# Fitting a nanobody to a phage tail assembly chaperone

How do you cover a patch of oily side chains while satisfying the polar groups around it? That is the problem posed by our target, the phage XkdN-like tail assembly chaperone (TAC) from Paenibacillus aquistagni. Its helices present methionines, leucines and aromatic rings alongside charged residues and a polar loop.

Here is the target: MNRDPRLTLADLVAKKLQKQEKKRKTKDYFVPSLEGNVLIEQPEEAIVLKSMDMMGDGNLTSIVAAYDYLIYNSIAVFRDPELHKEYEIIDPIDIVSALLELNERFQIGEAITKMSGIEDLGNDVKN

And here is our starting nanobody: DVQLVESGGGLVQPGGSLRLSCAASESDLSLYPIAWYRQGPGEQRELVAVIATDSGTLYADSVKGRFTISRDNAKNMVYLLMSNLRPEDTAVYYCNRLMSGPWGQGTQVTVSS

This is the structural model for those sequences.
């Protein structure tokens, strides 16, 4: 059978529906300081790329800022305006540091990057 | 582009110590935030410790006070000194740049009596 891998317009159009049906991955993540789970939703690629740009030179402040951005955009309940009102949040991103300890911000940030497929092929070999 | 190489793992009794090493042959580790991760049997890989380019450090709660990450720029090395080891520290340990690949082979740490 001649299965030429070259995609046609029709093939790509059909992929649109398939891609629309492929929803964000989600993961329940236990947060010790909150004594409960948050629901992490896989962020859009643009969010991940922006967080990598924010990483900058890799100093601690830039890493934290990048992870805060990633977390804020991956945990929908953190974006709830009522939560911001209760915590008296002016800059929405500050909800992340208001709710999470610094080490939790790093752990959750790395968990989100793993959901986003940044890992190399080396991990696939071990699985 | 070149994965980092982990070493120093082994079998150790509870309460013991090990020092893990993270080496690179073709990149200057001082230019990147470096982290140690671990993955236990059937578990997801988790972040253990970070050393930033400004030498700021951060630790997972489970290892605070027992583990120390450090950097020796003259030797182009990053270390993880593990003290007071517990059976739950048993895992394959990896070092890598934050938000980066590829992953190395890792180094197995087994804490068993």
């Amino acid at each position: 059978m001649n299965r030429d891998p070259r995609l046609t317009l029709a093939d790509l159009v059909a992929k649109k529906l398939q891609k629309q049906e492929k929803k964000r991955k989600t993961k329940d993540y236990f947060v010790p300081s909150l004594e409960g789970n948050v629901l992490i939703e896989q962020p859009e690629e643009a969010i991940v790329l922006k967080s990598m740009d924010m990483m900058g030179d890799g100093n601690l402040t830039s890493i934290v800022a990048a992870y805060d951005y990633l977390i804020y955009n991956s945990i929908a309940v953190f974006r709830d305006p009522e939560l911001h009102k209760e915590y008296e949040i002016i800059d929405p991103i500050d909800i992340v540091s208001a709710l999470l300890e610094l080490n939790e911000r790093f752990q959750i940030g790395e968990a989100i990057t793993k959901m986003s497929g940044i890992e190399d092929l080396g991990n696939d070999v071990k699985n | 582009d070149v994965q980092l190489v982990e070493s120093g793992g082994g079998l150790v009794q509870p309460g013991g110590s090990l020092r893990l090493s993270c080496a690179a042959s073709e990149s200057d580790l001082s230019l990147y935030p470096i982290a140690w991760y671990r993955q236990g049997p059937g578990e997801q890989r988790e972040l253990v410790a970070v050393i930033a380019t400004d030498s700021g450090t951060l630790y997972a709660d489970s290892v605070k006070g027992r583990f120390t990450i450090s950097r020796d720029n003259a030797k182009n090395m990053v270390y993880l000194l593990m003290s007071n080891l517990r059976p739950e520290d048993t895992a394959v340990y990896y070092c890598n740049r934050l938000m980066s690949g590829p992953w190395g082979q890792g180094t197995q740490v087994t804490v068993s009596s």

Every structure and binding effect described here is computed, not measured. Numbering runs sequentially along each chain, without an antibody scheme, and each round mutates the best design so far.

1. We begin with P33Y/L98S. The binder's Pro33, in CDR1, rests against target Gly58 and Ile63, while its Leu98, in CDR3, meets Ile63 and Tyr67. Predicted affinity is far lower, so we keep the starting design. No reliable binding arrangement emerges. Tyrosine may crowd the site, or serine may give up useful nonpolar surface, but we cannot separate the two.

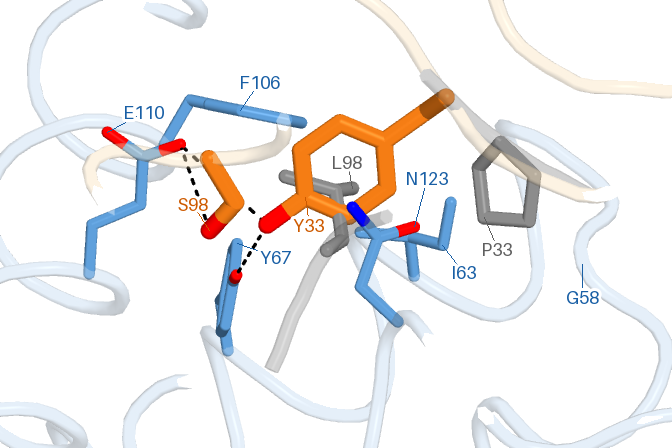
P33Y/L98S near target Gly58, Ile63 and Tyr67, with old side chains gray, new ones orange and target residues blue. Each close-up shows one of several predicted models, with close polar atoms joined by dashes; the text counts only contacts that most of the models share.

2. Next comes V50F/M99F. Val50, in CDR2, touches target Phe106, and Met99, in CDR3, lies among target Ser51, Met52, Met55, Tyr67 and Thr113. The pair is predicted to weaken binding. The new Phe50 adds target Leu60 and Ile63, but Phe99 loses Ser51 and Met52, and the nanobody shifts. Perhaps one or both rings are too bulky.

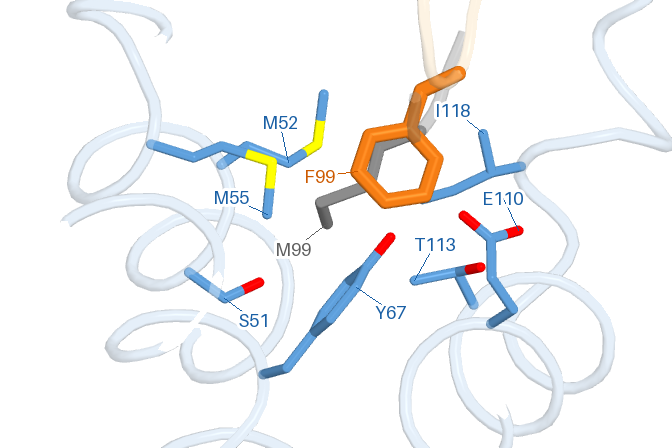
M99F among target Ser51, Met52, Met55, Tyr67 and Thr113.

3. Now consider G56A/G101L. Gly56, in CDR2, only grazes target Leu60, as Gly101, in CDR3, does target Asp120. Predicted affinity is higher, and both mutations go forward. Ala56 settles against target Leu60, as does binder Leu58, while Leu101 merely brushes target Lys114 and Ile118. Covering Leu60 is a plausible benefit, though neither mutation is tested alone.

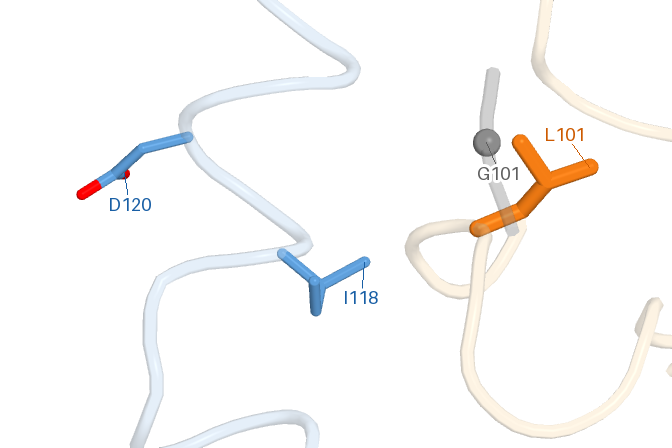
G101L beside target Ile118 and Asp120.

4. M99L changes a side chain that now reaches target Ser51, Met52, Met55, Ala66, Tyr67 and Leu70. It is computed to be strongly unfavorable. Leucine keeps Ser51, Met55 and Tyr67 but loses the others, and framework hydrogen bonds to target Phe30 and Gln107 disappear. Both residues are hydrophobic, so shape probably matters: methionine's long, flexible chain can thread where a forked one cannot.

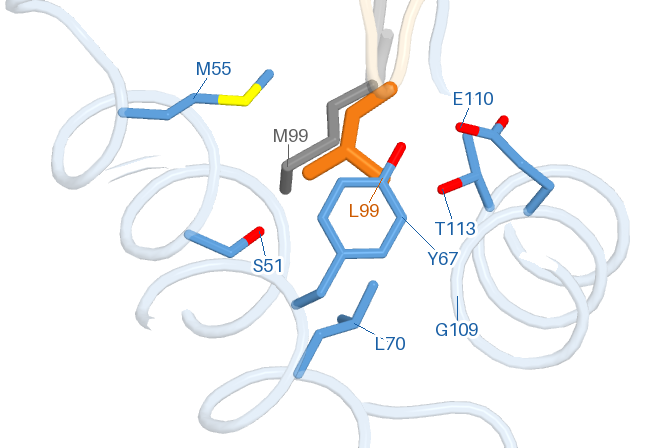
M99L among target Ser51, Met55, Tyr67 and Leu70.

5. In A56N/L98P, the outgoing alanine touches target Leu60, and the leucine touches target Ile63, Tyr67 and Phe106. This is predicted to strengthen binding and becomes the best design so far. Asn56 stays against Leu60, while Pro98 meets target Met55 and Ile63. The contacts offer no obvious explanation, but proline restricts the backbone and may hold CDR3 in a useful shape.

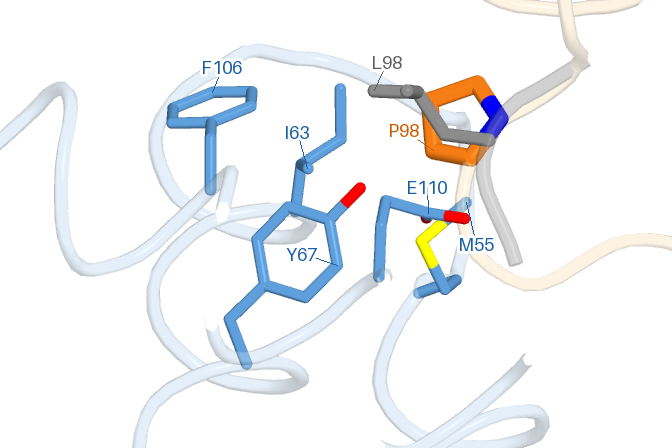
L98P with target Met55, Ile63, Tyr67 and Phe106.

6. We turn to CDR2 for T57V/L58N. Binder Thr57 skims target Leu60, and binder Leu58 leans on target Leu102 and Phe106. Predicted affinity is much lower. Val57 finds no lasting partner, Asn58 keeps only Phe106, and the nanobody moves. A polar amide is probably a poor cover for this oily patch, although the valine may contribute.

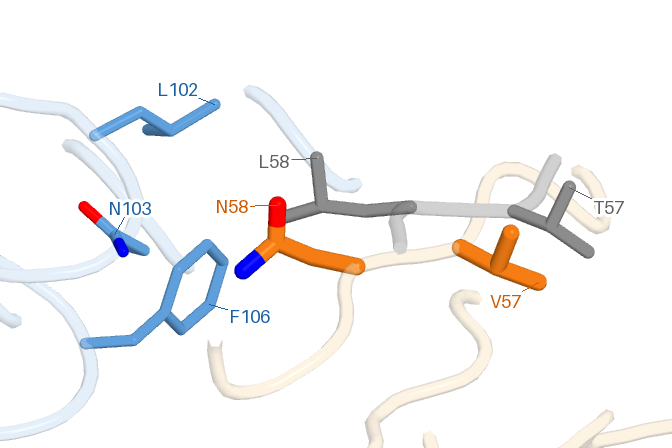
T57V/L58N with target Leu102, Asn103 and Phe106.

7. T57F/L58M replaces the same threonine near target Leu60 and the same leucine on target Leu102 and Phe106. These mutations are expected to hurt. Phe57 hardly reaches Leu60, and Met58 trades Leu102 for target Asn103 as the binder shifts. Both rounds at these positions lose Leu102, suggesting that leucine's fit there is useful.

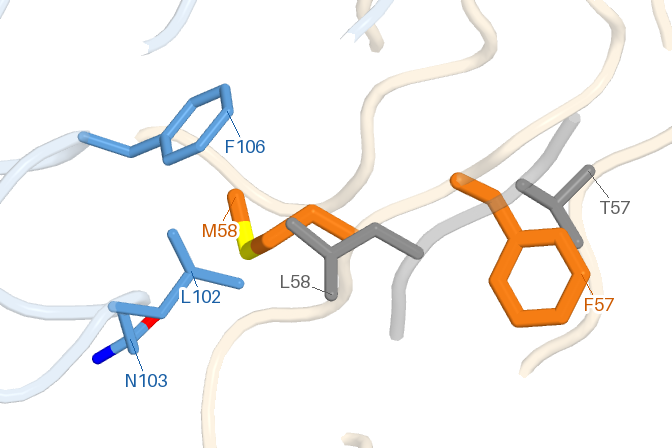
T57F/L58M with target Leu102, Asn103 and Phe106.

8. What about P98I/M99V? The binder's Pro98 contacts target Met55 and Ile63, while its Met99 contacts Ser51, Met52, Met55 and Tyr67 and makes a backbone hydrogen bond to target Glu110. The pair is computed to be highly unfavorable. The complex is too uncertain for us to read contacts, but adjacent side chains that branch near the backbone might distort the loop.

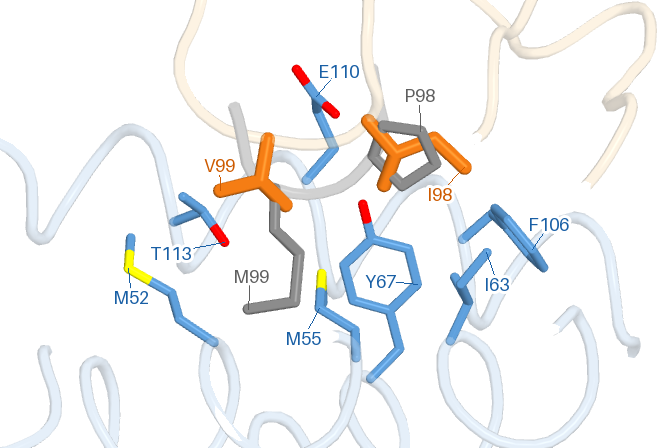
P98I/M99V with target Met52, Met55, Ile63 and Tyr67.

9. V50I adds a carbon to the valine lying against target Leu60 and Phe106. Predicted affinity comes out lower. Isoleucine keeps both partners, but despite gains elsewhere, binder Leu47 loses target Asn103 and its hydrogen bond to Gln107. Together with the earlier phenylalanine, this suggests there is little spare room here.

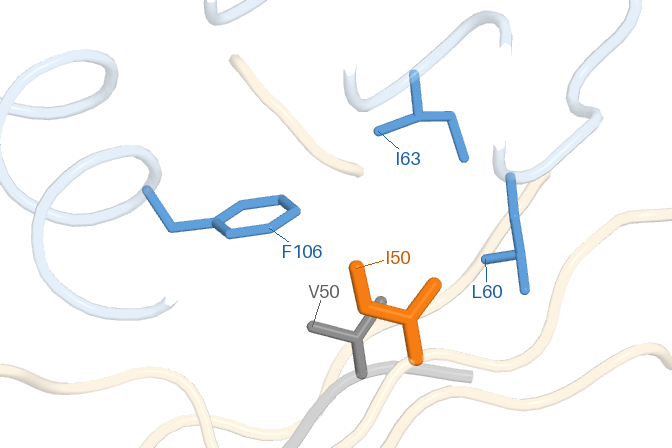
V50I beside target Leu60, Ile63 and Phe106.

10. Next is T53D/N56S. Thr53, in CDR2, hydrogen-bonds to the backbone of target Asp57 and Gly58, and binder Asn56 touches target Leu60. The change is predicted to weaken binding. Asp53 keeps the backbone-to-backbone bond with Gly58 but loses the side-chain bonds, and Ser56 scarcely reaches Leu60. Aspartate lacks threonine's hydroxyl donor, which may explain part of the loss.

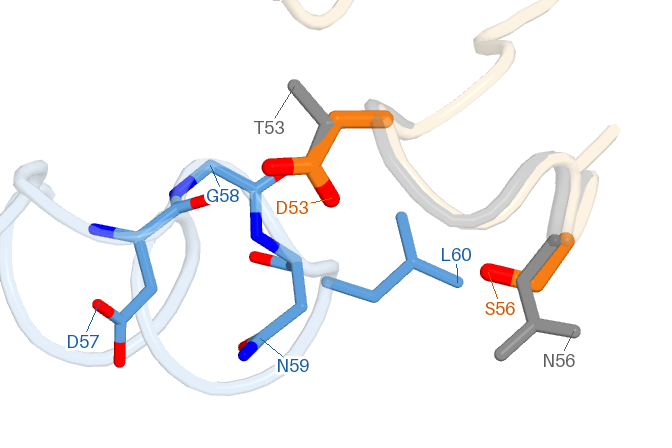
T53D/N56S along target Asp57, Gly58, Asn59 and Leu60.

11. N56G removes the side chain resting on target Leu60. This is computed to be unfavorable. Glycine makes only glancing contact, and since this mutation stands alone, we can more safely infer that covering Leu60 is worthwhile.

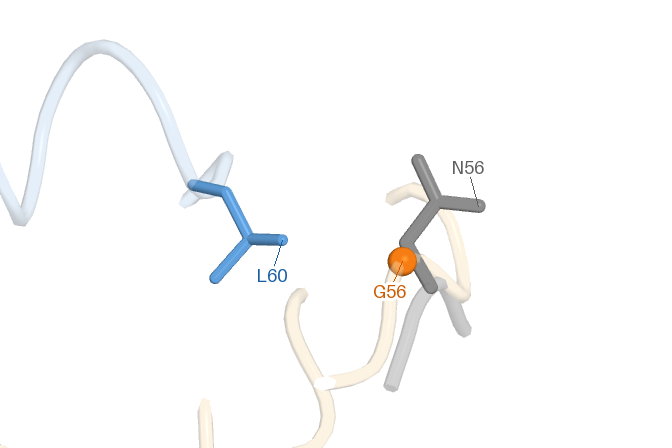
N56G beside target Leu60.

12. Back in CDR3, we have N96S/P98I. Binder Asn96 hydrogen-bonds to target Glu110, and Pro98 sits against target Met55 and Ile63. The pair is expected to hurt badly. Ser96 has no stable contact, Ile98 only brushes the target, and the binder shifts. Serine may be too short to reach the glutamate, and losing proline may loosen the loop.

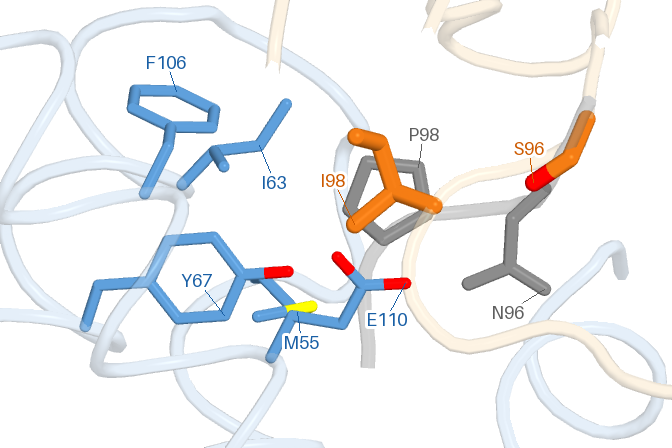
N96S/P98I with target Met55, Ile63 and Glu110.

13. N56S/P98N alters the asparagine on target Leu60 and the proline on target Met55 and Ile63. Here predicted affinity is far lower. The nanobody cannot be placed with confidence, so contacts cannot tell us why, though a less constrained CDR3 is again a possibility.

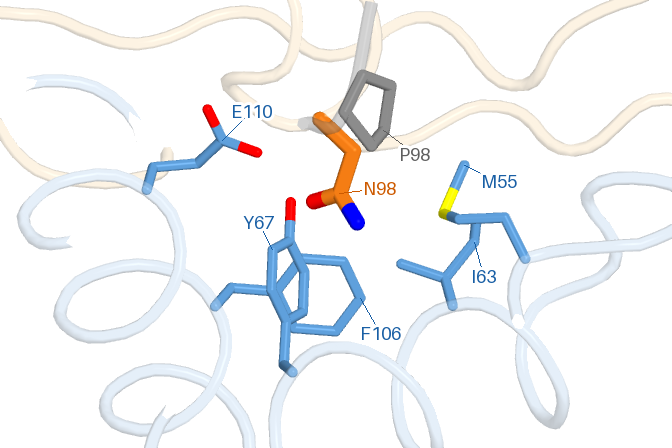
P98N, laid onto the earlier design's pose, near target Met55, Ile63 and Tyr67.

14. P33I replaces the CDR1 proline that touches target Gly58 and Ile63. It is predicted to weaken binding greatly. Isoleucine keeps both and adds target Asn59, yet binder Thr53 loses its hydrogen bond to target Asp57, and binder Leu47 its bond to Gln107. A larger residue here may disturb the seating of other contacts.

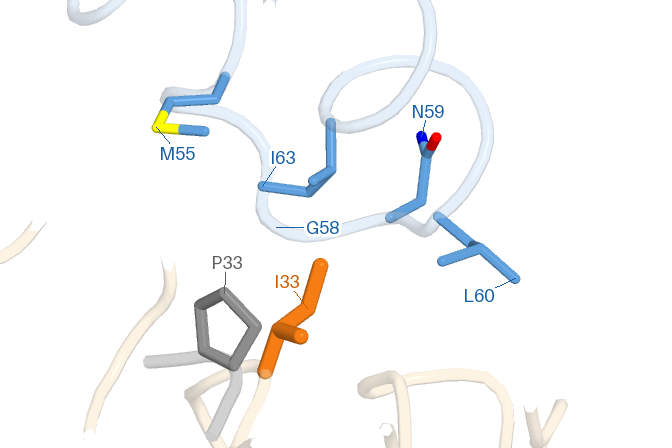
P33I near target Gly58, Asn59 and Ile63.

15. P98L/M99F changes the proline on target Met55 and Ile63 and the methionine among target Ser51, Met52, Met55 and Tyr67. The result is computed to be very unfavorable. Leu98 keeps proline's partners, while Phe99 exchanges target Ser51 for Thr113. The ring may fit poorly, or the loop may miss proline's constraint.

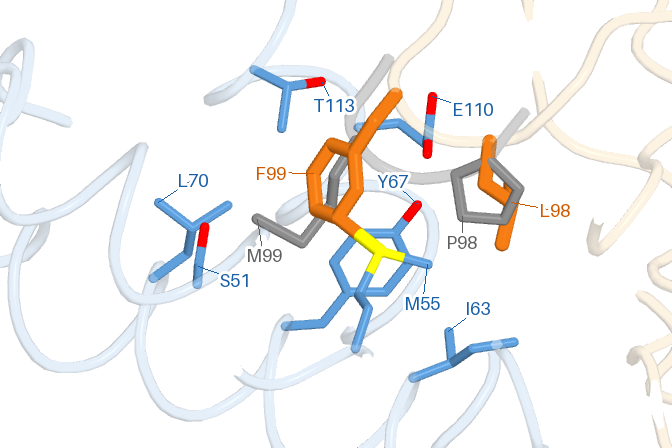
P98L/M99F with target Ser51, Met55, Ile63, Tyr67 and Thr113.

16. L101G restores glycine where the CDR3 leucine has no persistent target contact. Predicted affinity is higher, and we keep the mutation. Binder Gly101 and Ser100 now make backbone hydrogen bonds to target Lys114, which also bonds to binder Asn96. Glycine probably lets the loop close around the lysine. In hindsight, the third round's gain likely came from G56A.

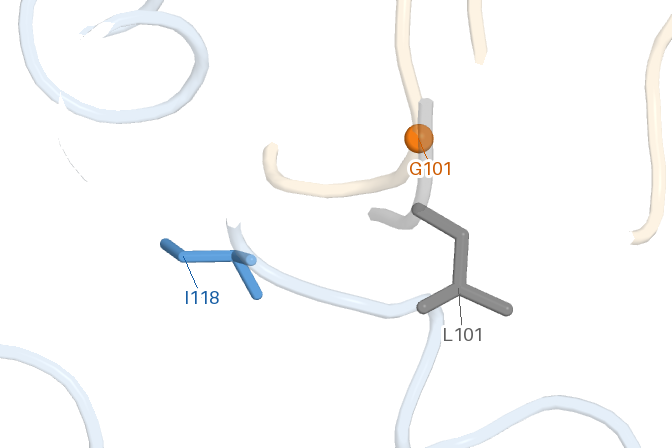
L101G near target Ile118.

17. Now take N96A/S100W. Binder Asn96 hydrogen-bonds to target Glu110 and Lys114, and binder Ser100 makes a backbone bond to that lysine. The pair is expected to hurt substantially. Ala96 loses both partners, Trp100 lies against target Met52 instead, and the nanobody repositions. The new nonpolar contact apparently cannot make up for the broken polar network.

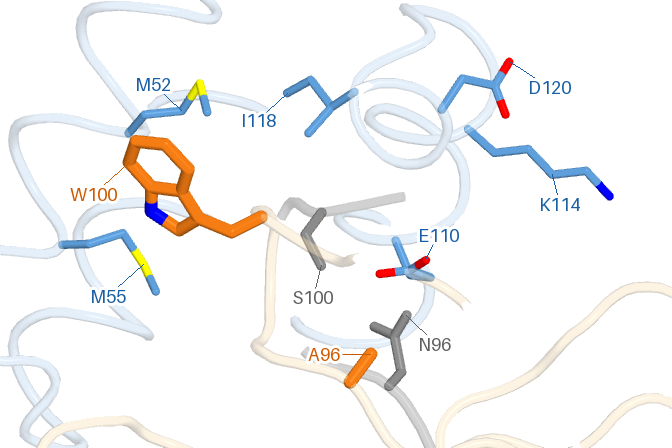
N96A/S100W with target Met52, Glu110 and Lys114.

The best design overall comes from round 16. It differs from the start by G56N/L98P, its predicted affinity is far higher, and its interface is modelled with confidence.

Here is its sequence: DVQLVESGGGLVQPGGSLRLSCAASESDLSLYPIAWYRQGPGEQRELVAVIATDSNTLYADSVKGRFTISRDNAKNMVYLLMSNLRPEDTAVYYCNRPMSGPWGQGTQVTVSS

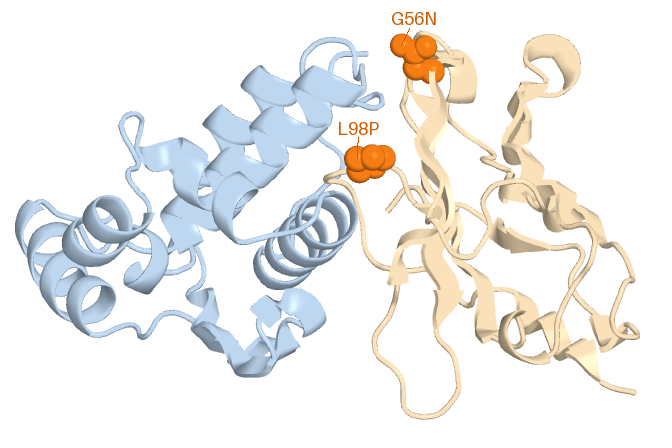
The final complex, with the target pale blue, the binder pale orange and the G56N/L98P side chains as orange spheres.

So what does this target want? The predictions favor a flexible methionine at binder position 99, reaching among target Met52, Met55 and Tyr67. They favor modest aliphatic side chains, the binder's Leu47, Val50 and Leu58, around target Phe106, and a side chain such as asparagine at binder position 56 to cover target Leu60.

At the polar edges, they favor the hydroxyl of binder Thr53 for the target's loop backbone, and binder Asn96 for target Glu110 and Lys114, with glycine at binder position 101. Prolines are preferred at binder positions 33 and 98, perhaps for loop shape, although position 98 is never changed alone.

The predictions argue against extra bulk at binder positions 33, 50 and 101, against branched or aromatic replacements for Met99, and against trading the hydrogen bonds at the edge for more oily surface.